# Helix Packing on a Glutathione S-Transferase

The target is a glutathione S-transferase from Rhodospirillales; the sequence shown may be one domain of it.

Target sequence: MRRALIYHICRQDEWIKARAAGIYNGSSQDINDGFIHFSTAKLIIESAAKHRFGQDNLALIEVNSEDLGDKLKWEISRNNVEFPHLYDALKINLVIRDYNLKLGSDGTHVFPRHWNLG

Starting binder sequence: SYSSKGAIKDMEEAIKALKEAGEEDLAKELEEILEIAKKNPNATKFQIKGFYELAEKYKEIAKKKLQ

Here is the predicted structure of the unmutated complex.
């Protein structure tokens, strides 16, 4: 099954540096795990609530999974669901768009409605 | 409009401000990015915006340090 658009959340200060450098190597957790964690459009809001609860200064990153080649692996993770893992650095020129992911008053985040997430 | 030439100038100003503020490590970091900008005539508009945003962030760090 093809899932064209995939999503990543990282800290804004890390993202600003990566945009300038032209390459993103992943968060500290991604580096420790050996791959960059992405989610599908359906699951990114749930993933943020689980892994980023209460955190401000985040960026949401959109990539076409078809541009990442064979280093992108769909692997089973929580709830027996496949998640896209990138076993490579992310080249910034492959990023479709980014978004300043603001922290809501309830500790969850305010996602862009026109991106059709969730 | 963003341009590589403008981004290079903006980063040069930020490097100067960081050095004046005593932020030598950040200045060295931005000098590495400046070299990427100078050597990459094909930088995308997305990356060029990144040059500007990093430069402006570091100018603000320098400004706060001098308060």
């Amino acid at each position: 099954m093809r899932r064209a658009l995939i999503y990543h959340i990282c800290r804004q200060d890390e993202w600003i540096k990566a945009r300038a450098a032209g390459i993103y190597n992943g968060s500290s957790q991604d580096i420790n795990d050996g791959f960059i964690h992405f989610s599908t459009a359906k699951l990114i809001i749930e993933s943020a609530a689980k892994h980023r609860f209460g955190q401000d200064n985040l960026a949401l990153i959109e990539v076409n999974s078809e541009d990442l080649g064979d280093k992108l692996k769909w692997e089973i993770s929580r709830n027996n669901v496949e998640f896209p893992h990138l076993y490579d650095a992310l080249k910034i020129n492959l990023v479709i768009r980014d978004y300043n992911l603001k922290l809501g008053s309830d500790g969850t985040h305010v996602f862009p409605r026109h991106w059709n997430l969730g | 409009s963003y341009s590589s030439k403008g981004a290079i100038k903006d980063m040069e100003e930020a490097i100067k401000a960081l050095k004046e503020a005593g932020e030598e490590d950040l200045a060295k970091e931005l000098e590495e990015i400046l070299e990427i900008a100078k050597k990459n005539p094909n930088a995308t508009k997305f990356q060029i915006k990144g040059f500007y945003e990093l430069a402006e962030k570091y100018k603000e760090i320098a400004k706060k340090k001098l308060q």

The structures and every reported effect on binding come from computation, not from an experiment.

## Binder helices 2 and 3 on the target's Ala20 and Ala21

The first round makes one change, Leu54Phe. Leu54, on the binder's helix 3, packs against the target's Ile16, Lys17 and Ala20. The Leu54Phe substitution is predicted to reduce affinity for the target. The model no longer settles on a reliable placement for the binder, so there are no new contacts to read. Phe is larger and flatter than Leu, and this tightly packed spot may not have room for it.

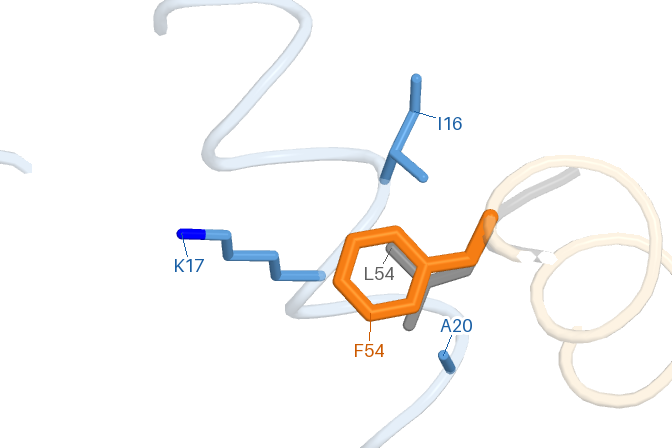
Leu54Phe in close-up, with the old side chain in gray, the new one in orange and the target's Ile16, Lys17 and Ala20 in blue. Only one of the repeated predictions is pictured each time, with dashes for its possible hydrogen bonds; some don't hold up in repeat predictions, and the text doesn't count them.

The second round starts again from the original binder and tries Gln47Met. On helix 3, the Gln47 side chain hydrogen-bonds to the backbone of the target's Ala20 and also packs on that residue. If this binder is edited by Gln47Met, it is predicted to bind the target less strongly. Again the modelled complex has no dependable arrangement. Met cannot replace the hydrogen bond made by the Gln amide, which probably contributes to the loss.

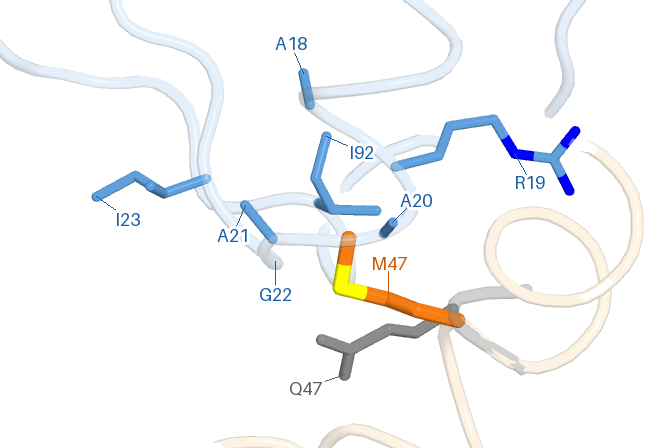
Gln47Met, with the variant laid onto the earlier pose, near the target's Ala18, Arg19, Ala20, Ala21, Gly22, Ile23 and Ile92.

The third round turns to helix 2 with Ile36Asp. Ile36 packs on the target's Ala21. For binding to the target, Ile36Asp is predicted to be detrimental. The placement becomes uncertain here too. A likely reason is that Asp brings a negative charge to a position where a greasy side chain had met the small, nonpolar Ala21.

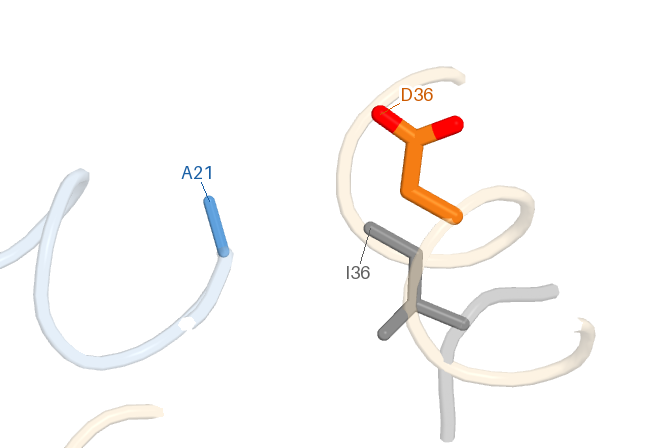
Ile36Asp beside the target's Ala21.

The fourth round makes two changes together, Ile33Thr and Tyr58Phe. Ile33, on helix 2, packs on the target's Ala20 and Ala21, while Tyr58, on helix 3, only grazes Lys17. Once Ile33Thr and Tyr58Phe are made, the binder is predicted to grip the target far more loosely than the running best does. No trustworthy pose remains. Thr is smaller and more polar than Ile, which may weaken the contact with the two alanines, but the pair was not separated and the blame cannot be assigned.

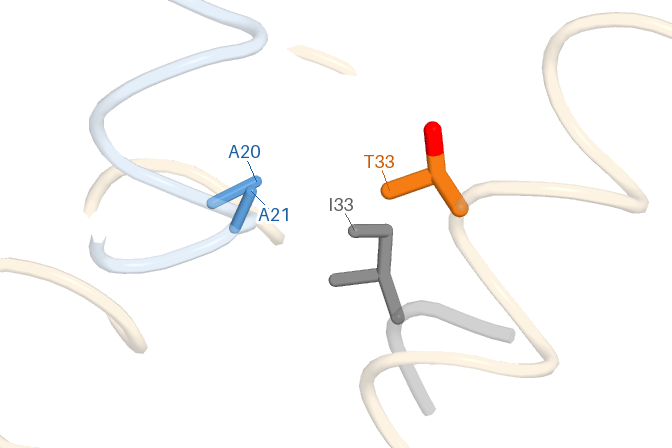
Ile33Thr beside the target's Ala20 and Ala21.

## Helix 3 near the target's Arg19 and Val95

The running best is still the starting binder, and the next change is Phe46Leu. Phe46 packs on the target's Trp15, Arg19, Ile92, Val95 and Asp98, and its backbone hydrogen-bonds to Arg19. The Phe46Leu substitution is predicted to enhance affinity for the target by a large margin, and it is carried forward. Leu46 touches fewer residues, keeping Arg19, Ile92 and Val95. Nearby, Thr44 now packs on Asn93 and Gln47 on Gly22. The smaller side chain may let its neighbours settle closer, so a shorter list of contacts need not mean a weaker interface.

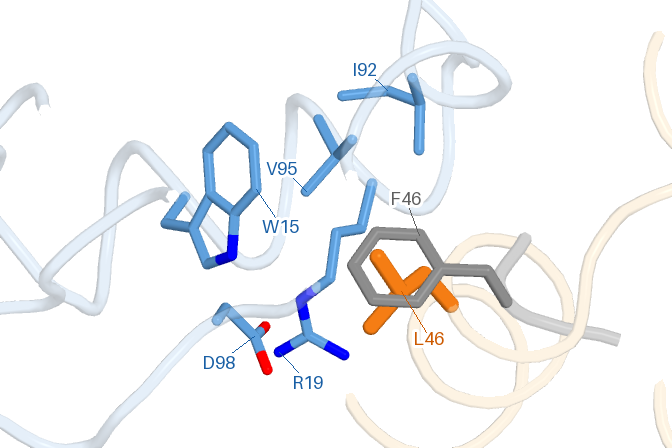
Phe46Leu among the target's Trp15, Arg19, Ile92, Val95 and Asp98.

With Leu46 in place, Gln47Met is tried again. Gln47 still makes its side-chain hydrogen bond to the backbone of Ala20, and packs on Ala20 and Gly22. If the new running best is edited by Gln47Met, it is predicted to bind the target about as strongly, and the change is not kept. The binder now sits differently: Met47 packs on the target's Asn25, Gly34, Phe35 and Ile36. Because the pose has moved, the result says little about how Met would serve in the original site.

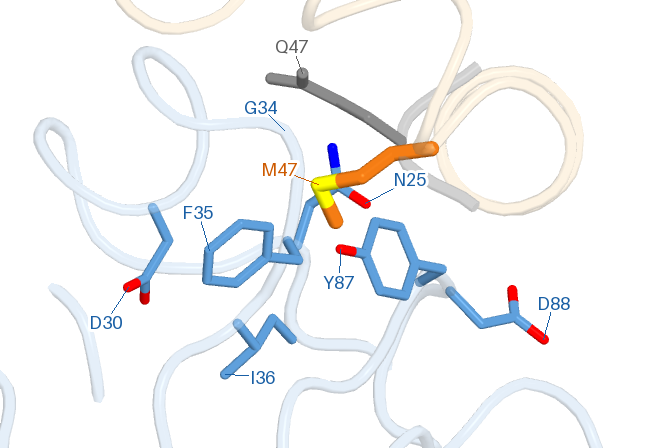
Gln47Met, with the old binder laid onto the new pose, near the target's Asn25, Asp30, Gly34, Phe35, Ile36, Tyr87 and Asp88.

The next round changes Ile33, which packs on the target's Ala20 and Ala21, by Ile33Val. For binding to the target, Ile33Val is predicted to be detrimental. Val33 keeps Ala20 but loses Ala21. Val is one carbon shorter than Ile, and that missing reach plausibly accounts for the loss.

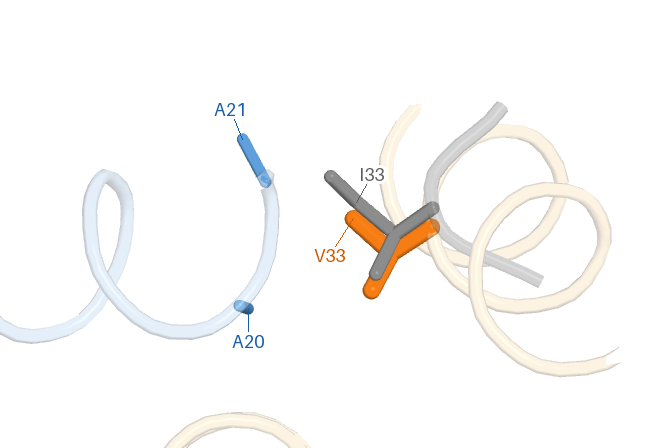
Ile33Val beside the target's Ala20 and Ala21.

Glu53Asp follows, on helix 3, where Glu53 forms a salt bridge with the target's Arg19. Once Glu53Asp is made, the binder is predicted to grip the target more tightly than the running best does, and Asp53 is carried forward. The shorter acid keeps the salt bridge and also packs on Ile16, while the binder's Lys49 comes near Arg19, a pairing of like charges. The extra packing may help, though these contacts alone do not settle why Asp is preferred.

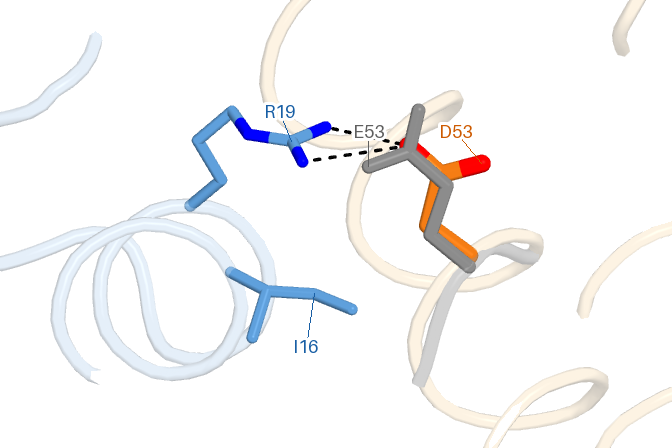
Glu53Asp beside the target's Ile16 and Arg19.

The next round combines Ile36Ala with Asp53Glu, the reverse of the previous change. Ile36 packs on the target's Ala21; Asp53 packs on Ile16 and pairs with Arg19. Together, the Ile36Ala and Asp53Glu substitutions are predicted to reduce affinity for the target severely. Yet Ala36 still touches Ala21, and Glu53 keeps both of Asp53's contacts. Glu29 and Ile33 even gain packing on Lys17, while Leu54 loses Ala20. Ala offers less nonpolar surface than Ile, a possible cause, but the two changes cannot be told apart here.

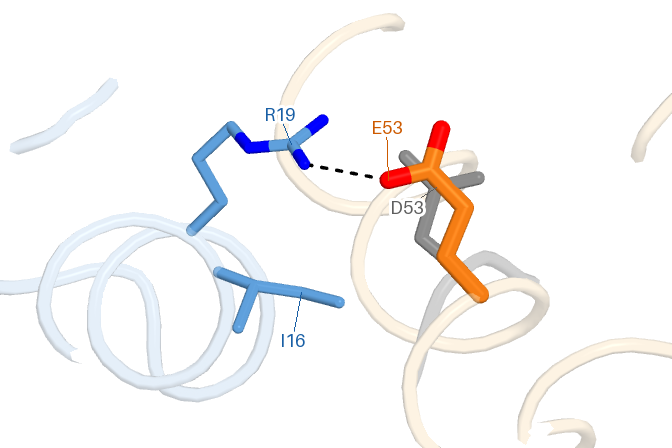
Asp53Glu beside the target's Ile16 and Arg19.

## The binder's loop at Asn93 and helix 3 at Ala20

Two changes come together in the next round, Thr44Lys and Phe51Trp. Thr44, in a loop, packs on the target's Asn93, and Phe51, on helix 3, packs on Ala20. If the running best is edited by Thr44Lys and Phe51Trp, it is predicted to bind the target more strongly, and both are carried forward. Lys44 still packs on Asn93. Trp51 still packs on Ala20 and adds a side-chain hydrogen bond to that residue's backbone, while Ile36 slips almost out of contact with Ala21. The new hydrogen bond is a reasonable source of the gain, but Lys44 may share in it.

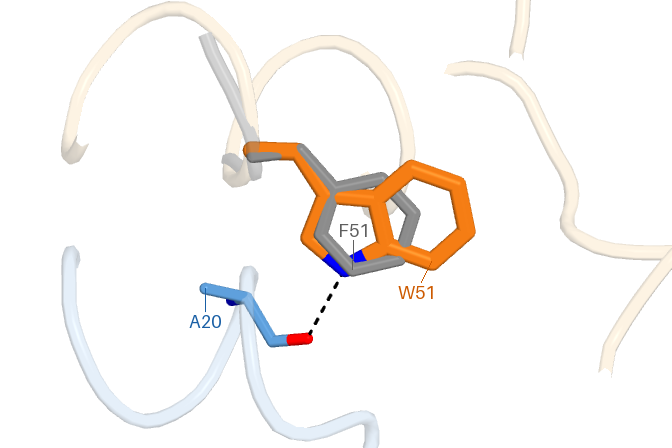
Phe51Trp beside the target's Ala20.

Trp51Arg then tests the same helix position, where Trp51 both packs on Ala20 and hydrogen-bonds to its backbone. For binding to the target, Trp51Arg is predicted to be strongly detrimental. The modelled pose is lost. Arg replaces a broad aromatic surface with a positive charge, a probable poor match for Ala20 with Lys17 and Arg19 close by in the sequence.

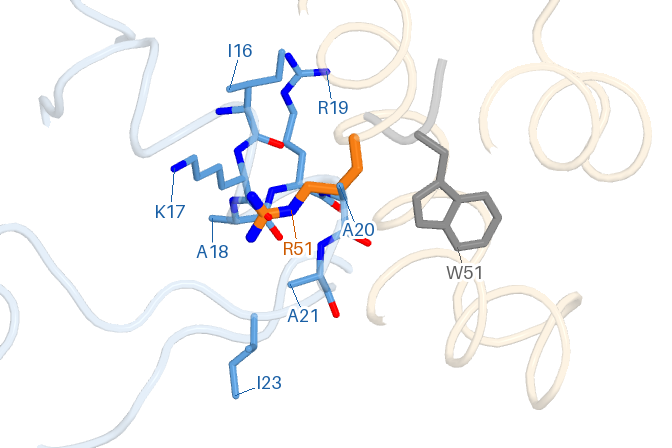
Trp51Arg, with the variant laid onto the earlier pose, near the target's Ile16, Lys17, Ala18, Arg19, Ala20, Ala21 and Ile23.

## Helix 2 and the target's Lys17

Glu29Ala changes a residue on helix 2 that forms a salt bridge with the target's Lys17. Once Glu29Ala is made, the binder is predicted to grip the target more loosely than the running best does. Ala29 makes no lasting contact with the target. The loss of the opposite charge is the likely reason.

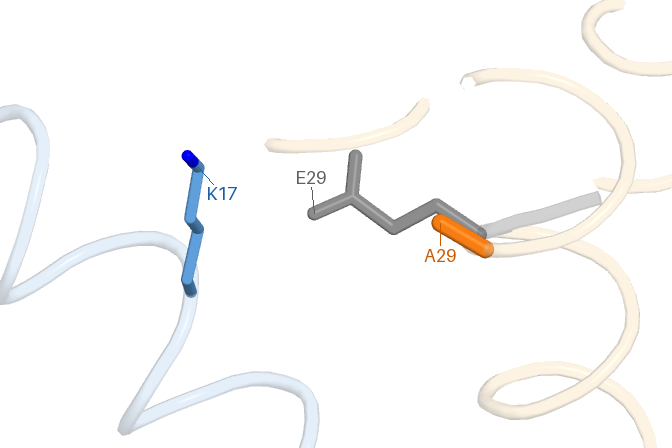
Glu29Ala beside the target's Lys17.

Glu29Thr puts a small polar side chain in place of the same acid, again at the salt bridge to Lys17. The Glu29Thr substitution is predicted to reduce affinity for the target. Thr29, like Ala29, finds no stable partner. Polarity without charge appears not to be enough.

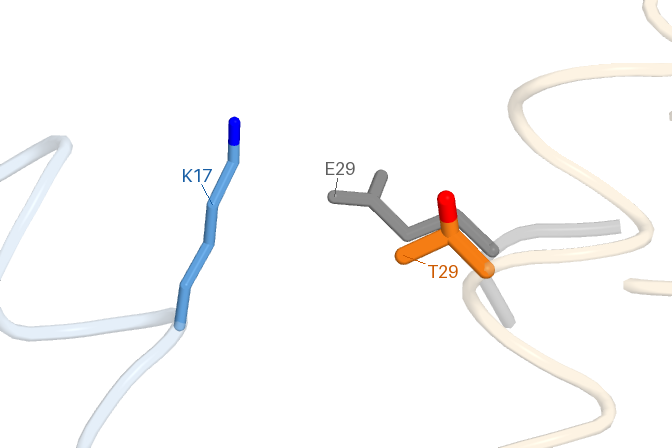
Glu29Thr beside the target's Lys17.

Glu29Arg reverses the charge at this salt bridge. If the running best is edited by Glu29Arg, it is predicted to bind the target less strongly. Arg29 now sits near Lys17, positive beside positive, and repulsion probably adds to the loss of the ion pair.

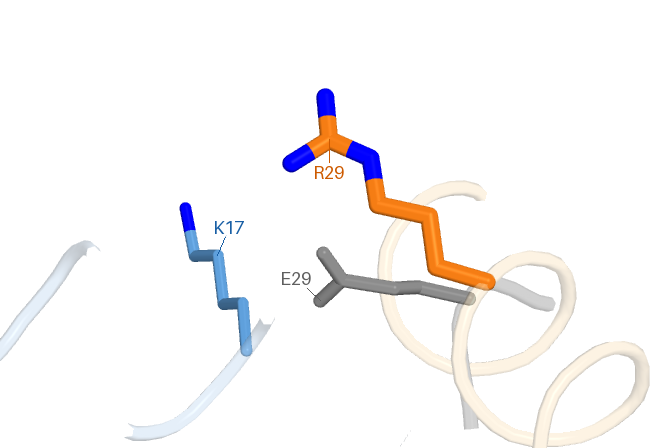
Glu29Arg beside the target's Lys17.

## Helices and loop around the target's Ile16, Arg19 and Asn93

Asp53Ile replaces the acid that packs on Ile16 and forms the salt bridge with Arg19. For binding to the target, Asp53Ile is predicted to be strongly detrimental. Ile53 still packs on Ile16 but cannot pair with Arg19. The backbone of Leu46 gains a hydrogen bond to Arg19, while Leu46 loses Ile92 and Lys57 loses Ile16. The missing negative charge is the simplest explanation.

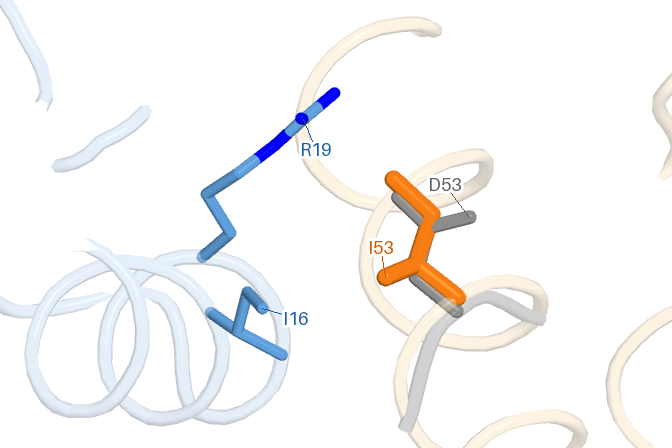
Asp53Ile beside the target's Ile16 and Arg19.

Lys44Tyr changes the loop residue that packs on Asn93. Once Lys44Tyr is made, the binder is predicted to grip the target far more loosely than the running best does. The placement can no longer be trusted, so the contacts do not explain the size of the drop.

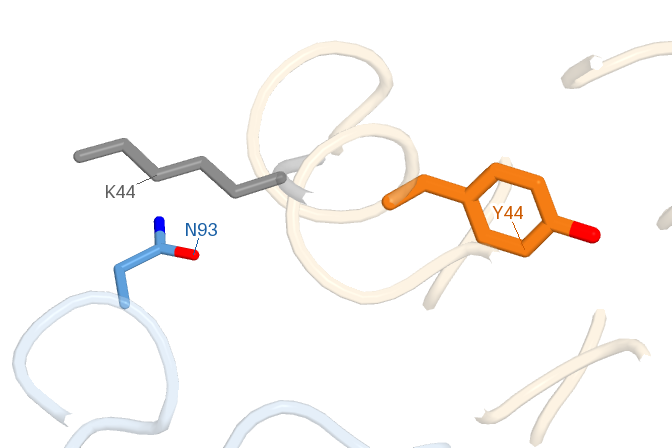
Lys44Tyr, with the variant laid onto the earlier pose, beside the target's Asn93.

Asp53Ser puts a small, neutral side chain at the position that packs on Ile16 and pairs with Arg19. The Asp53Ser substitution is predicted to reduce affinity for the target greatly. Ser53 keeps the packing on Ile16 but not the salt bridge. As with Ile53, the loss of charge is the likely cause.

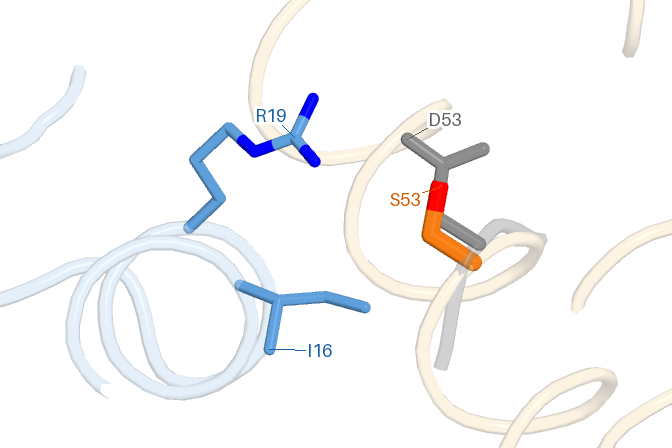
Asp53Ser beside the target's Ile16 and Arg19.

Leu54Phe returns in the improved binder, where Leu54 packs on Ile16 and Ala20. If the running best is edited by Leu54Phe, it is predicted to bind the target much less strongly. This time the pose holds, and Phe54 touches Ile16, Lys17 and Ala20. The backbone of Lys44 also gains a hydrogen bond to Asn93. However, Glu29 loses its salt bridge with Lys17, and Lys57 its packing on Ile16. The bulkier ring may be disturbing its neighbours.

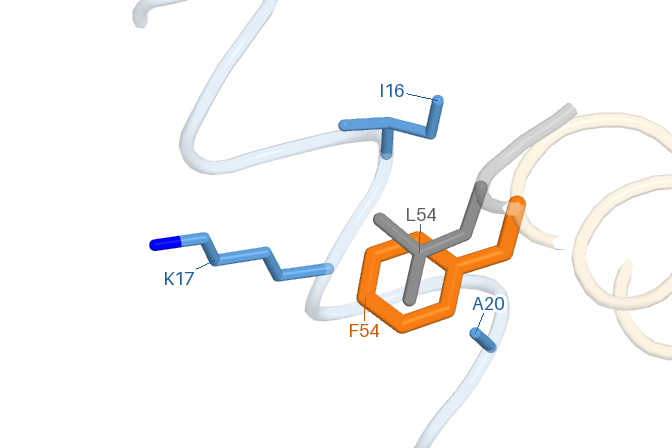
Leu54Phe in the improved binder, beside the target's Ile16, Lys17 and Ala20.

Ile36Met alters the helix 2 residue that now just grazes Ala21. For binding to the target, Ile36Met is predicted to be detrimental. Met36 packs properly on Ala21, but Ile33 gives up its own contact there. The longer side chain may simply take its neighbour's place.

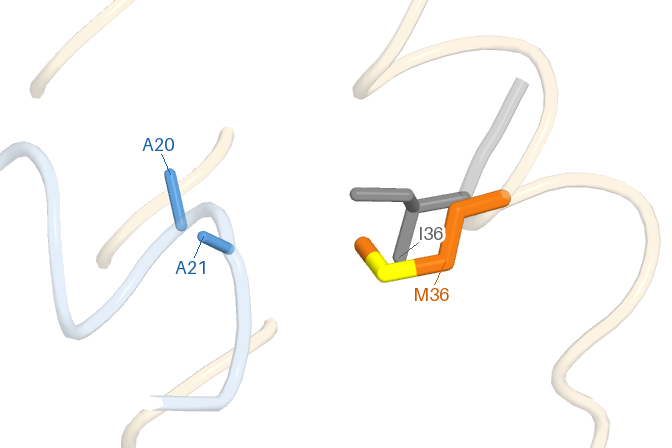
Ile36Met beside the target's Ala20 and Ala21.

## The complete interface

The best design overall carries Thr44Lys, Phe46Leu, Phe51Trp and Glu53Asp, and is predicted to bind far more strongly than the starting binder.

Final binder sequence: SYSSKGAIKDMEEAIKALKEAGEEDLAKELEEILEIAKKNPNAKKLQIKGWYDLAEKYKEIAKKKLQ

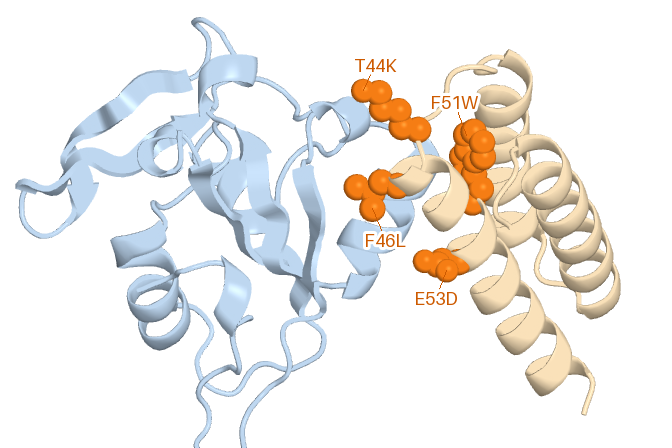
The whole final complex, with the target in pale blue, the binder in pale orange and the side chains that differ from the start as orange spheres.

## What this target wants from a binder

The predictions favor acids opposite the target's two basic residues. Position 29 needs a negative charge for Lys17: neutral and positive replacements all lose ground. Position 53 needs one for Arg19, with Asp preferred to Glu in the one direct comparison. Packing on Ile16 alone does not compensate.

Around Ala20 and Ala21, they favor well-fitted nonpolar side chains: Ile at 33, Leu at 54 and Ile at 36. Shortening 33, enlarging 54, or making 36 charged or longer all cost predicted affinity. Leu suits position 46 better than the larger Phe. Trp at 51 can combine packing with a hydrogen bond, and Arg there is best avoided. Gln at 47 is a sound choice, though Met matches it in a shifted pose.

Lys at 44 is favored over Tyr, but its advantage over Thr is unproven, since it arrived together with Trp51. The broader lesson is to judge a side chain by its fit and charge, and by what it does to its neighbours, rather than by how many residues it touches.